# A two-helix binder on a RimJ/RimL acetyltransferase

The surface covered by this binder belongs to a RimJ/RimL family N-acetyltransferase from Roseibium. It combines hydrophobic side chains from the N-terminus and from helices with exposed strand residues and loops bearing threonines and lysines. A 68-residue minibinder laid two helices across it.

Target sequence: MFEASHPVTGVLRAPKSTRLLFSVPTTADSRFILKLMNQPDYHTFIGDRGLKTIADAELYIREKLAPSFMKHGYGLWLVSRKSDKKPVGFGGLVSRDQFDTPDLGYAISHDHQGKGYASEAARAVLDFTTTHLGLDRVLAIVSPENVKSARVLQKVGFRRIRQQRLETSGHIVDVYDRLG

Starting binder: QLTEEDKRFLLRNQLDWAILYFGTKILQYAKEKEEKGESGELTDEELEEFLKEFKKFVKAIRKAAKKQ

A model of the two together, with the target as the first chain:
């Protein structure tokens, strides 16, 4: 039924930054999430989950995104501007069966790129891993062709440690880590 | 620093998430019972367990909102 009761860390306590609010995804975010996950660079560098309709996005939120926060105390937060509450992307942590520690994930909507939001979100999430999760090590998984994301990771203290095949997608990725 | 508007935004988000999460779990649980050949109706004990957990989350959200 339900797992053992735990503090709702990722819901009540979320990453903090100067310009951005981190909120848990709900079905109110379905239209934005559908658009974000179907923008070309998302498909190219992260993948295509086949979401085609608002209903597909609602199901994804309900079954994959929202439950992560109960299961782990973390997940992919929706990232919005504080000034007008407009969503600009995702930022957070992903649990993968292939790895023993979560990996940093982020994506910024095309219209909001080039404003330093990716780096700001990444730093906020990393601070969260130290202050609220007590993690000594965080991974990041990047397509080898995604030079821009690699630069963001390096700026926030990640180093490339190996190249590896992801079991879930079969794609070859660069694996980075950052010690806390 | 969160403004009052930021705090209201986050509180609504947290309550919406709780309703979404627990509503989904109840429906999933009912479906799982039916897949095992059982009635999808919740027993009084099962319903009480869901309500207990939901109340626990709502209390945590309200407590956190007071501390902001």
């Amino acid at each position: 039924m339900f797992e053992a009761s735990h503090p709702v860390t990722g819901v009540l306590r979320a990453p903090k930054s100067t310009r951005l609010l981190f909120s848990v995804p709900t079905t109110a975010d379905s239209r934005f999430i559908l658009k974000l996950m179907n923008q070309p660079d998302y498909h190219t560098f992260i993948g295509d989950r086949g979401l085609k309709t608002i209903a597909d996005a609602e199901l994804y939120i309900r079954e994959k995104l929202a439950p992560s926060f109960m299961k782990h105390g973390y997940g992919l937060w929706l990232v919005s501007r504080k000034s007008d509450k407009k969503p600009v992307g995702f930022g957070g942590l992903v649990s993968r069966d292939q790895f023993d520690t979560p990996d940093l994930g982020y994506a910024i909507s095309h219209d909001h790129q080039g404003k330093g939001y990716a780096s700001e979100a990444a730093r906020a999430v990393l601070d969260f891993t130290t202050t609220h999760l007590g993690l000594d090590r965080v991974l990041a998984i990047v397509s080898p062709e995604n030079v821009k994301s690699a630069r963001v990771l390096q700026k926030v203290g990640f180093r490339r440690i190996r190249q590896q095949r992801l079991e879930t997608s079969g794609h070859i990725v660069d694996v980075y880590d950052r010690l806390g | 620093q969160l403004t009052e508007e930021d705090k209201r935004f986050l509180l609504r988000n947290q309550l919406d998430w709780a309703i979404l999460y627990f509503g989904t779990k109840i429906l999933q649980y009912a479906k799982e019972k039916e897949e095992k050949g059982e009635s999808g109706e919740l027993t009084d004990e099962e319903l009480e367990e869901f309500l207990k957990e939901f109340k626990k989350f709502v209390k945590a959200i309200r407590k956190a909102a007071k501390k902001q």

The binder's first helix ran from target L21 and K85, across a hydrophobic center formed by V11, V24, A66 and M70, toward R62. Its second helix covered target M1, F2, V8 and L12. All structures and binding effects here were computed, and would need experiments to confirm them. Each design added mutations to the current lead, initially the starting binder.

## The hydrophobic surface around target L12, and the R62 edge

The first design carried Q14->Y/F50->I. Binder Q14 had touched target V11 and L12 and hydrogen-bonded to the V11 backbone, while binder F50 had covered target M1 and F2. Binding after these mutations was predicted to be much weaker. No reliable pose emerged. Losing the glutamine's hydrogen bond or the phenylalanine's broad face could have been responsible.

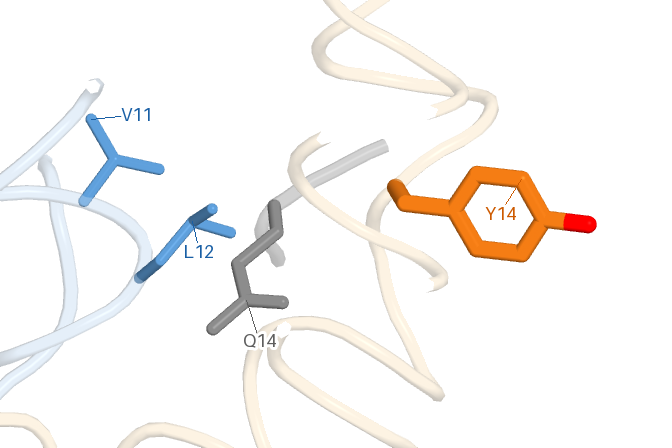
Q14->Y overlaid on the earlier pose near target V11 and L12, with the old side chain gray, the new one orange and target residues blue. Throughout, dashed lines are the polar contacts of just the one model drawn; the discussion ignores those that don't recur across predictions.

A64->Y enlarged a second-helix alanine that rested against target L12. The predicted effect on affinity was strongly detrimental. The binder could not be placed with confidence, perhaps because a spot suited to a methyl group accommodated a ring poorly.

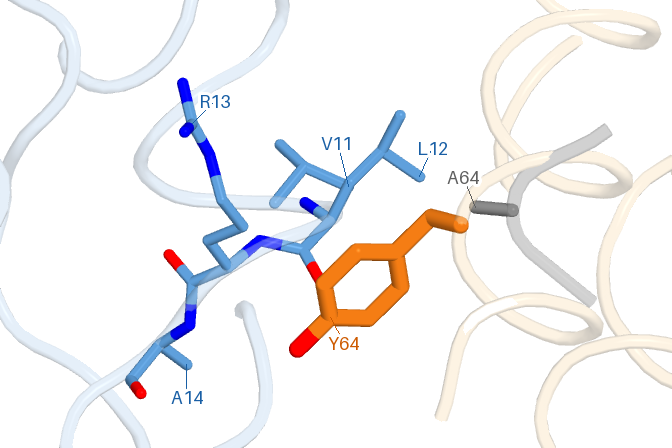
A64->Y overlaid on the earlier pose, beside target L12, R13 and A14.

T24->Y replaced a first-helix threonine lying against target R62. The computed estimate was that it weakened binding greatly. No dependable complex formed. Tyrosine can stack on arginine, but the helix may have offered neither the room nor the angle.

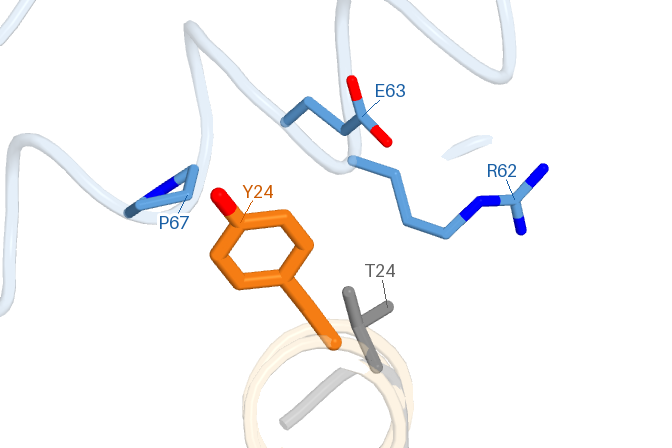
T24->Y overlaid on the earlier pose, near target R62, E63 and P67.

I61->V trimmed one carbon from a side chain touching target L12. Modeling suggested that the binder retained about the same affinity. The valine made no consistent contact, and binder Y21 lost target F2, so neither interaction appeared essential. The mutation was not kept.

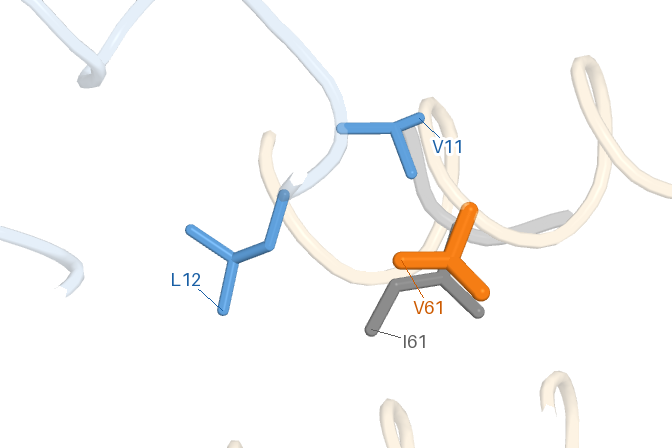
I61->V beside target V11 and L12.

## The strands, the threonine pair and the target's N-terminus

In E5->H/F9->L/I61->L, the glutamate had touched target K85, the phenylalanine L21 and K85, and the isoleucine L12. For this trio, the model expected binding to fall sharply. It found no trustworthy pose. Loss of the ring at binder position 9 was a plausible cause, though it was not tested alone.

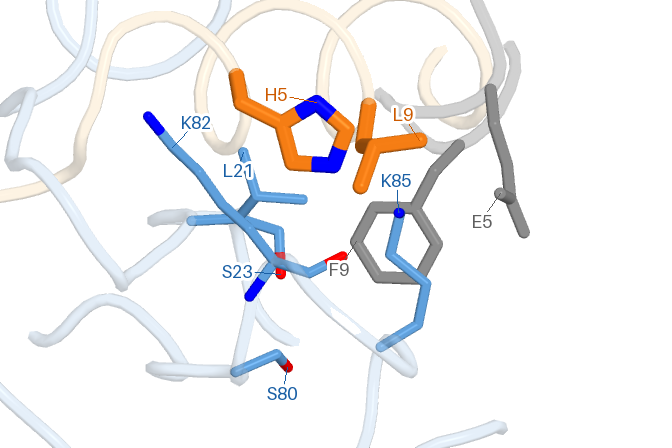
F9->L and E5->H overlaid on the earlier pose, near target L21, K82 and K85.

N13->M/E49->M replaced an asparagine that met target S23 and V24, hydrogen-bonding to the V24 backbone, and a glutamate beside target M1. Predicted binding after the pair was far weaker. The pose became uncertain. Methionine cannot reproduce the amide's hydrogen bonding, which may have left a target backbone group unsatisfied.

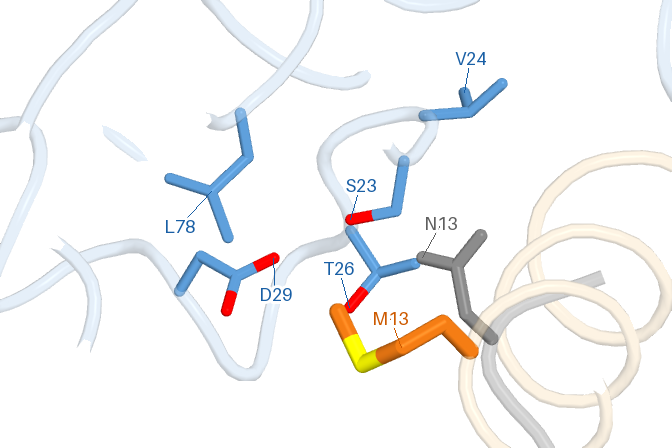
N13->M near target S23, V24 and D29.

L20->N/F50->Y/F57->I altered three hydrophobic contacts: the leucine's with target T26, T27 and R62, the first phenylalanine's with M1 and F2, and the second's with V8 and M70. The computed effect on affinity was detrimental. Binder N20 hydrogen-bonded to target T27 and binder I57 reached target P7, V8 and M70, but the new tyrosine had no stable partner, and binder Y21 lost target F2 and P67. One hydrogen bond probably could not repay so much lost packing.

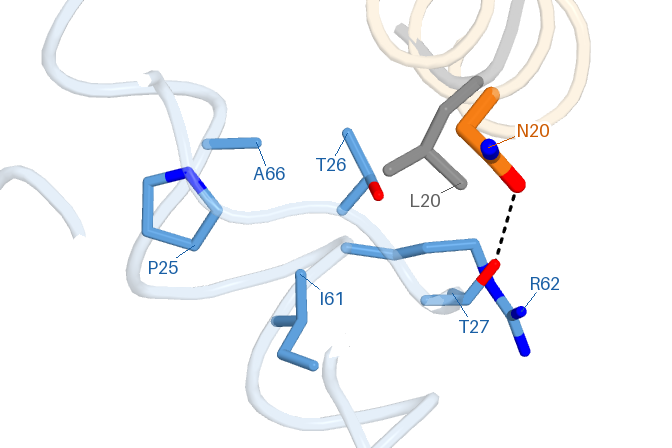
L20->N among target T26, T27, I61 and R62.

K25->A/F50->M/I61->V changed a lysine on target F2, the phenylalanine on M1 and F2, and the isoleucine on L12. The prediction was that this weakened binding severely. No convincing pose remained. Since I61->V alone had been tolerated, suspicion fell on the reduced cover over the target's N-terminus. The starting binder was still the current lead.

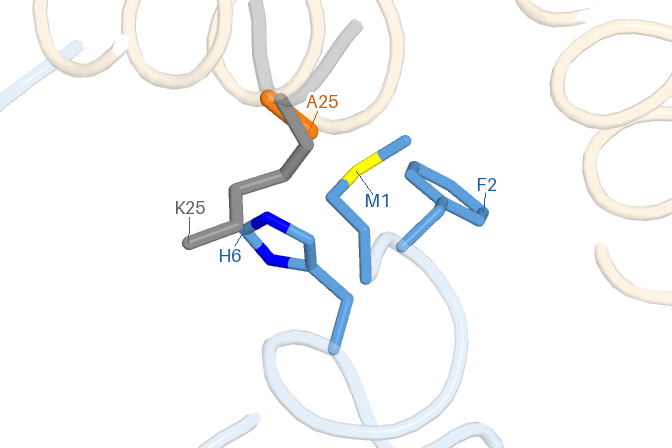
K25->A near target M1, F2 and H6.

## The patch around target L21 and K85

In L2->Y/F9->Y/L27->E, binder L2 had only grazed target L21 and K82, binder F9 had lain on target L21 and K85, and binder L27 had lacked a regular partner. Modeling suggested that the binder gained affinity. Its Y2 now lay against target K16 and L21, its Y9 kept the old contacts, and its L10 joined in on target L21, while the new glutamate remained free. Binder E5, Q14 and Y21 lost their packing against target K85, L12 and F2, respectively. Fuller burial of target L21 was a likely benefit, although no mutation could be credited alone. This design became the current lead.

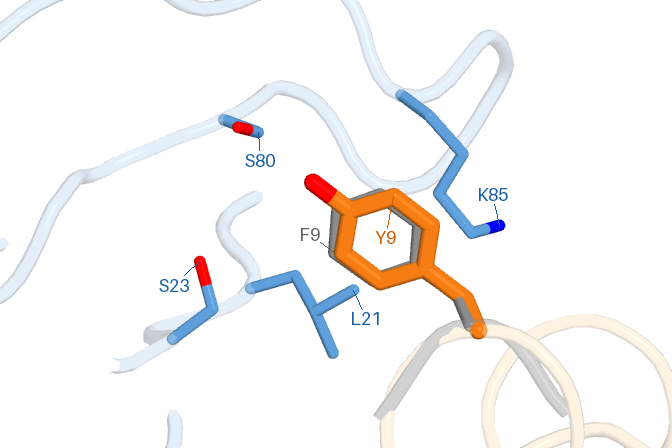
F9->Y beside target L21, S23, S80 and K85.

Y9->L/D16->F/E46->Y replaced the tyrosine on target L21 and K85, an aspartate on T26 and a glutamate on M1. The model expected binding to fall steeply. It could not settle on a pose. Both designs with leucine at binder position 9 had fared this way, suggesting a preference for a ring, though each carried other mutations.

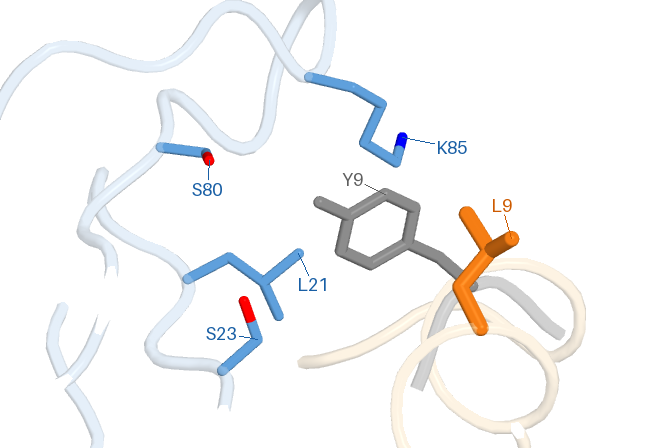
Y9->L near target L21 and K85.

Y2->D/D6->H/Y21->F changed the tyrosine on target K16 and L21, an aspartate that touched L21 and formed a salt bridge with K85, and a tyrosine on P67 and M70. Binding afterward was predicted to be weaker. Binder D2 disengaged, while binder F21 kept both contacts. The histidine met target L21 and K82, hydrogen-bonding to the K82 backbone; binder E5 took over the salt bridge, and binder L10 reached target S23. These gains apparently did not offset losing the ring at position 2 or the original charge pair.

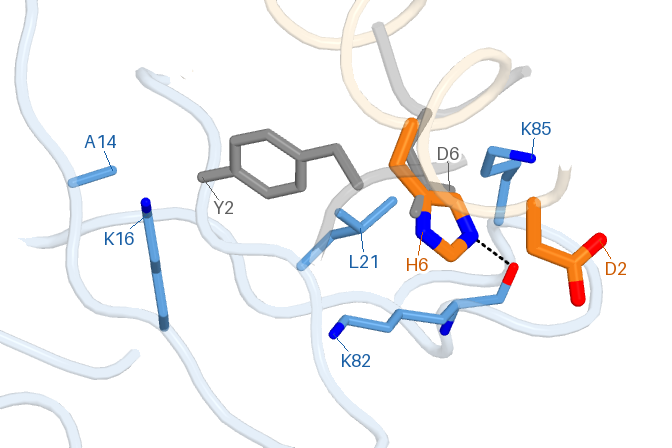
D6->H and Y2->D near target K16, L21, K82 and K85.

## The hydrophobic center and its flanks

W17->F shrank a central tryptophan that contacted target V11, V24 and A66 and hydrogen-bonded to the A66 backbone. The predicted effect on affinity was beneficial. Phenylalanine kept those three neighbors and added target M70, although the hydrogen bond vanished and binder L20 and Y21 lost target T27 and P67, respectively. The smaller, wholly nonpolar ring probably seated better. The mutation joined the current lead.

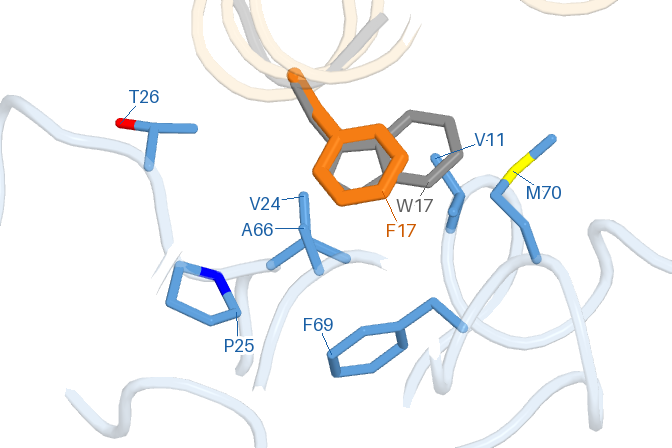
W17->F among target V11, V24, A66 and M70.

Y2->W/T24->D replaced the tyrosine on target K16 and L21 and the threonine on R62. The computed estimate was that the pair weakened binding greatly. The aspartate formed a salt bridge with target R62, as binder E5 did with target K85, and binder L20 regained target T27. However, the tryptophan left target L21 to lie on L12, A14 and K16, and binder L10, D16 and F17 lost target L21, T26 and V11, respectively. Disturbed packing seemed to outweigh the added charge pairs.

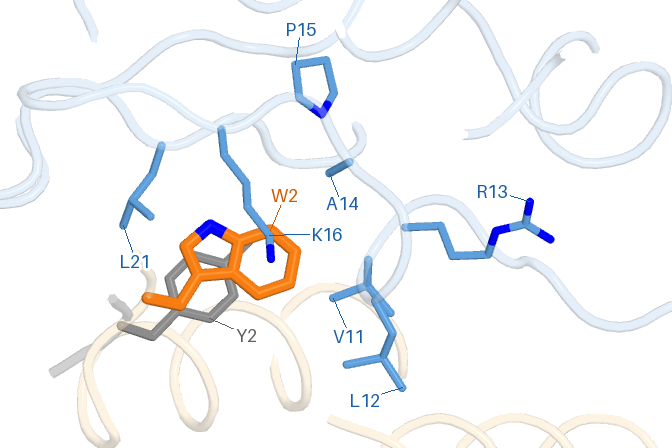
Y2->W near target L12, A14, K16 and L21.

In Y9->F/F17->Y/L20->A, the tyrosine had touched target L21 and K85, the phenylalanine V11, V24, A66 and M70, and the leucine T26 and R62. Modeling suggested a large loss of affinity. Both rings kept their partners, and binder Y17 restored the hydrogen bond to target A66, but the alanine fell out of contact and binder L10 lost target L21. The gap at position 20, or the cost of burying a hydroxyl, may have been to blame.

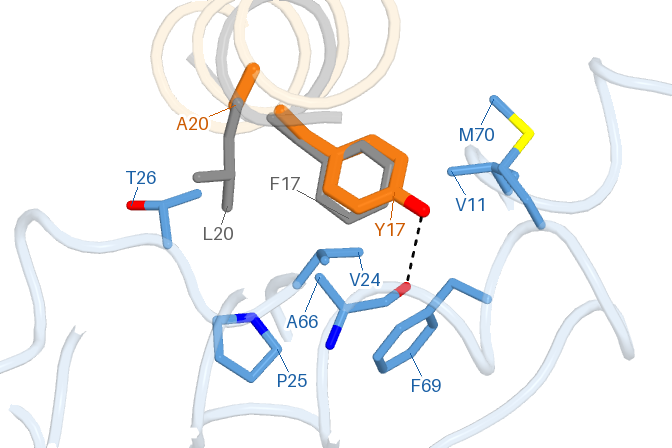
F17->Y and L20->A near target V24, T26, A66 and M70.

N13->K replaced the asparagine hydrogen-bonded to the target's V24 backbone. For this mutation, the model expected binding to hold roughly steady. Lysine preserved that bond, touched target S23 and formed a salt bridge with target D29; binder F17 gained target F69, while binder I61 lost target L12. The cost of desolvating the charges may have canceled their attraction. The current lead kept its asparagine.

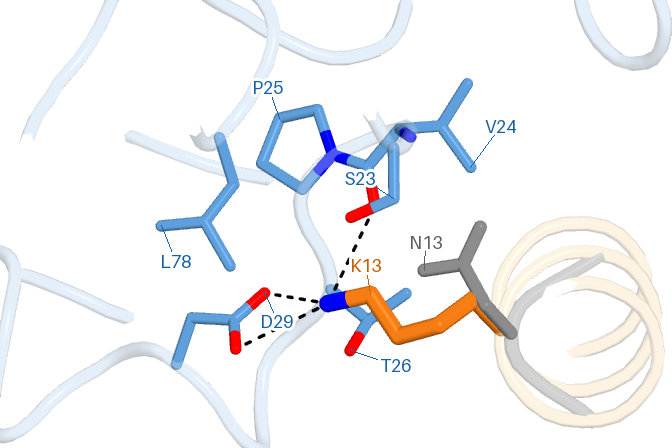
N13->K beside target S23, V24 and D29.

## The rims at target L12 and T27

A64->L put a branched side chain in place of the alanine on target L12. Binding after this mutation was predicted to be weaker. Leucine touched the same residue and gained no others. The contacts did not explain the loss, but excess bulk would fit the earlier tyrosine result too.

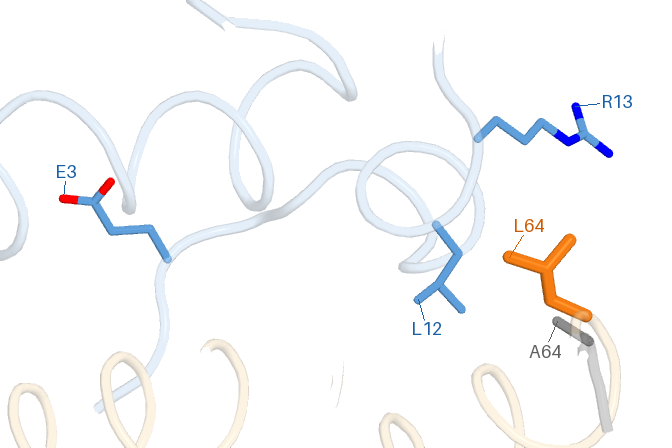
A64->L near target E3, L12 and R13.

E5->D/L10->F/A64->Y changed a glutamate that brushed target K85, the leucine on L21 and the alanine on L12. The modeled effect on affinity was severely detrimental. The aspartate still only brushed K85, and the phenylalanine left L21 to skim target L12 and F22. The tyrosine touched target L12, which binder I61 lost. A64->Y, already unfavorable alone in the starting binder, probably contributed.

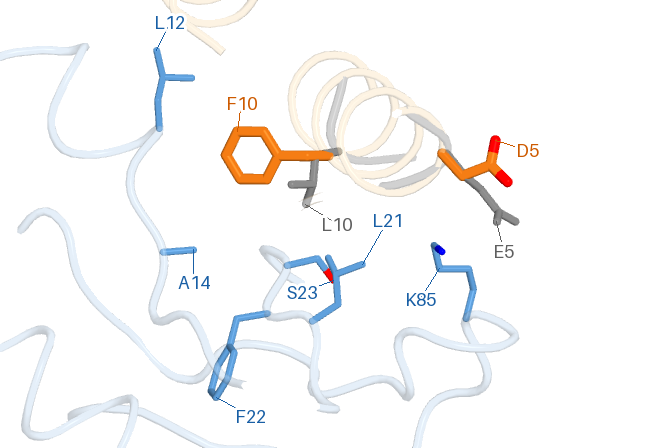
L10->F and E5->D near target L12, L21, F22 and K85.

L20->M/K67->E replaced the leucine on target T26 and R62 and a second-helix lysine with no lasting contact. The prediction was that the pair strengthened binding. Methionine kept both neighbors and added target T27 and I61, while the glutamate stayed unengaged and binder D16 lost target T26. The longer, flexible side chain probably fitted this site better, though an effect of the charge reversal could not be excluded. Both mutations were kept.

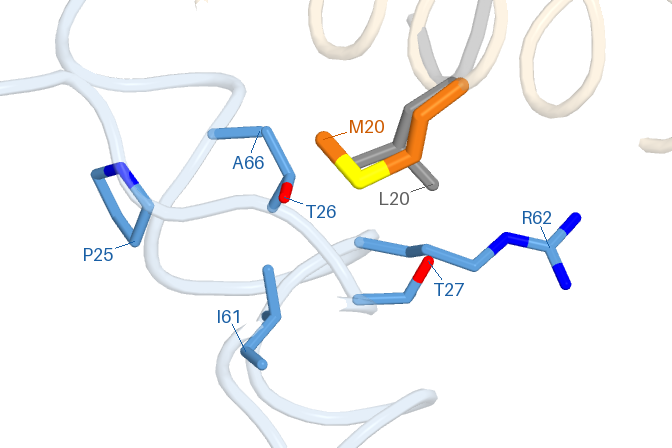
L20->M among target T26, T27, I61 and R62.

## The interface as a whole

That design was the best overall, with predicted binding far stronger than at the start. It carried L2->Y/F9->Y/W17->F/L20->M/L27->E/K67->E. In its confidently modeled complex, target R62 also made a hydrogen bond with binder T24 and a salt bridge with binder E27.

Final binder: QYTEEDKRYLLRNQLDFAIMYFGTKIEQYAKEKEEKGESGELTDEELEEFLKEFKKFVKAIRKAAKEQ

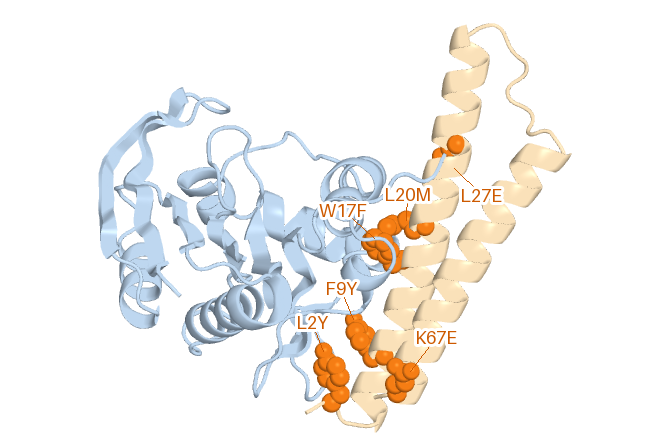
The final complex, with the target pale blue, the binder pale orange and side chains differing from the start as orange spheres.

The predictions favored an interface carried largely by the binder's first helix. At the center, they preferred phenylalanine to tryptophan at position 17, the only gain traced to a single mutation. Combined mutations pointed to a long, flexible hydrophobic residue at 20, and to tyrosines at 2 and 9, which enclosed target L21 together with binder L10 and the salt-bridging D6. Position 13 appeared to need a hydrogen-bond donor for the target backbone, with either asparagine or lysine serving. On the second helix, the favored design kept phenylalanines at 50 and 57 over the target's hydrophobic N-terminal region, and a small alanine at 64.

The predictions disfavored bulk at binder position 64 and tyrosine at 24. Less certainly, because other mutations came with them, they disfavored leucine at 9, aspartate or tryptophan at 2, asparagine or alanine at 20, and replacement of binder Q14 or F50. Overall, they favored preserving close nonpolar packing over trading it for additional hydrogen bonds or salt bridges.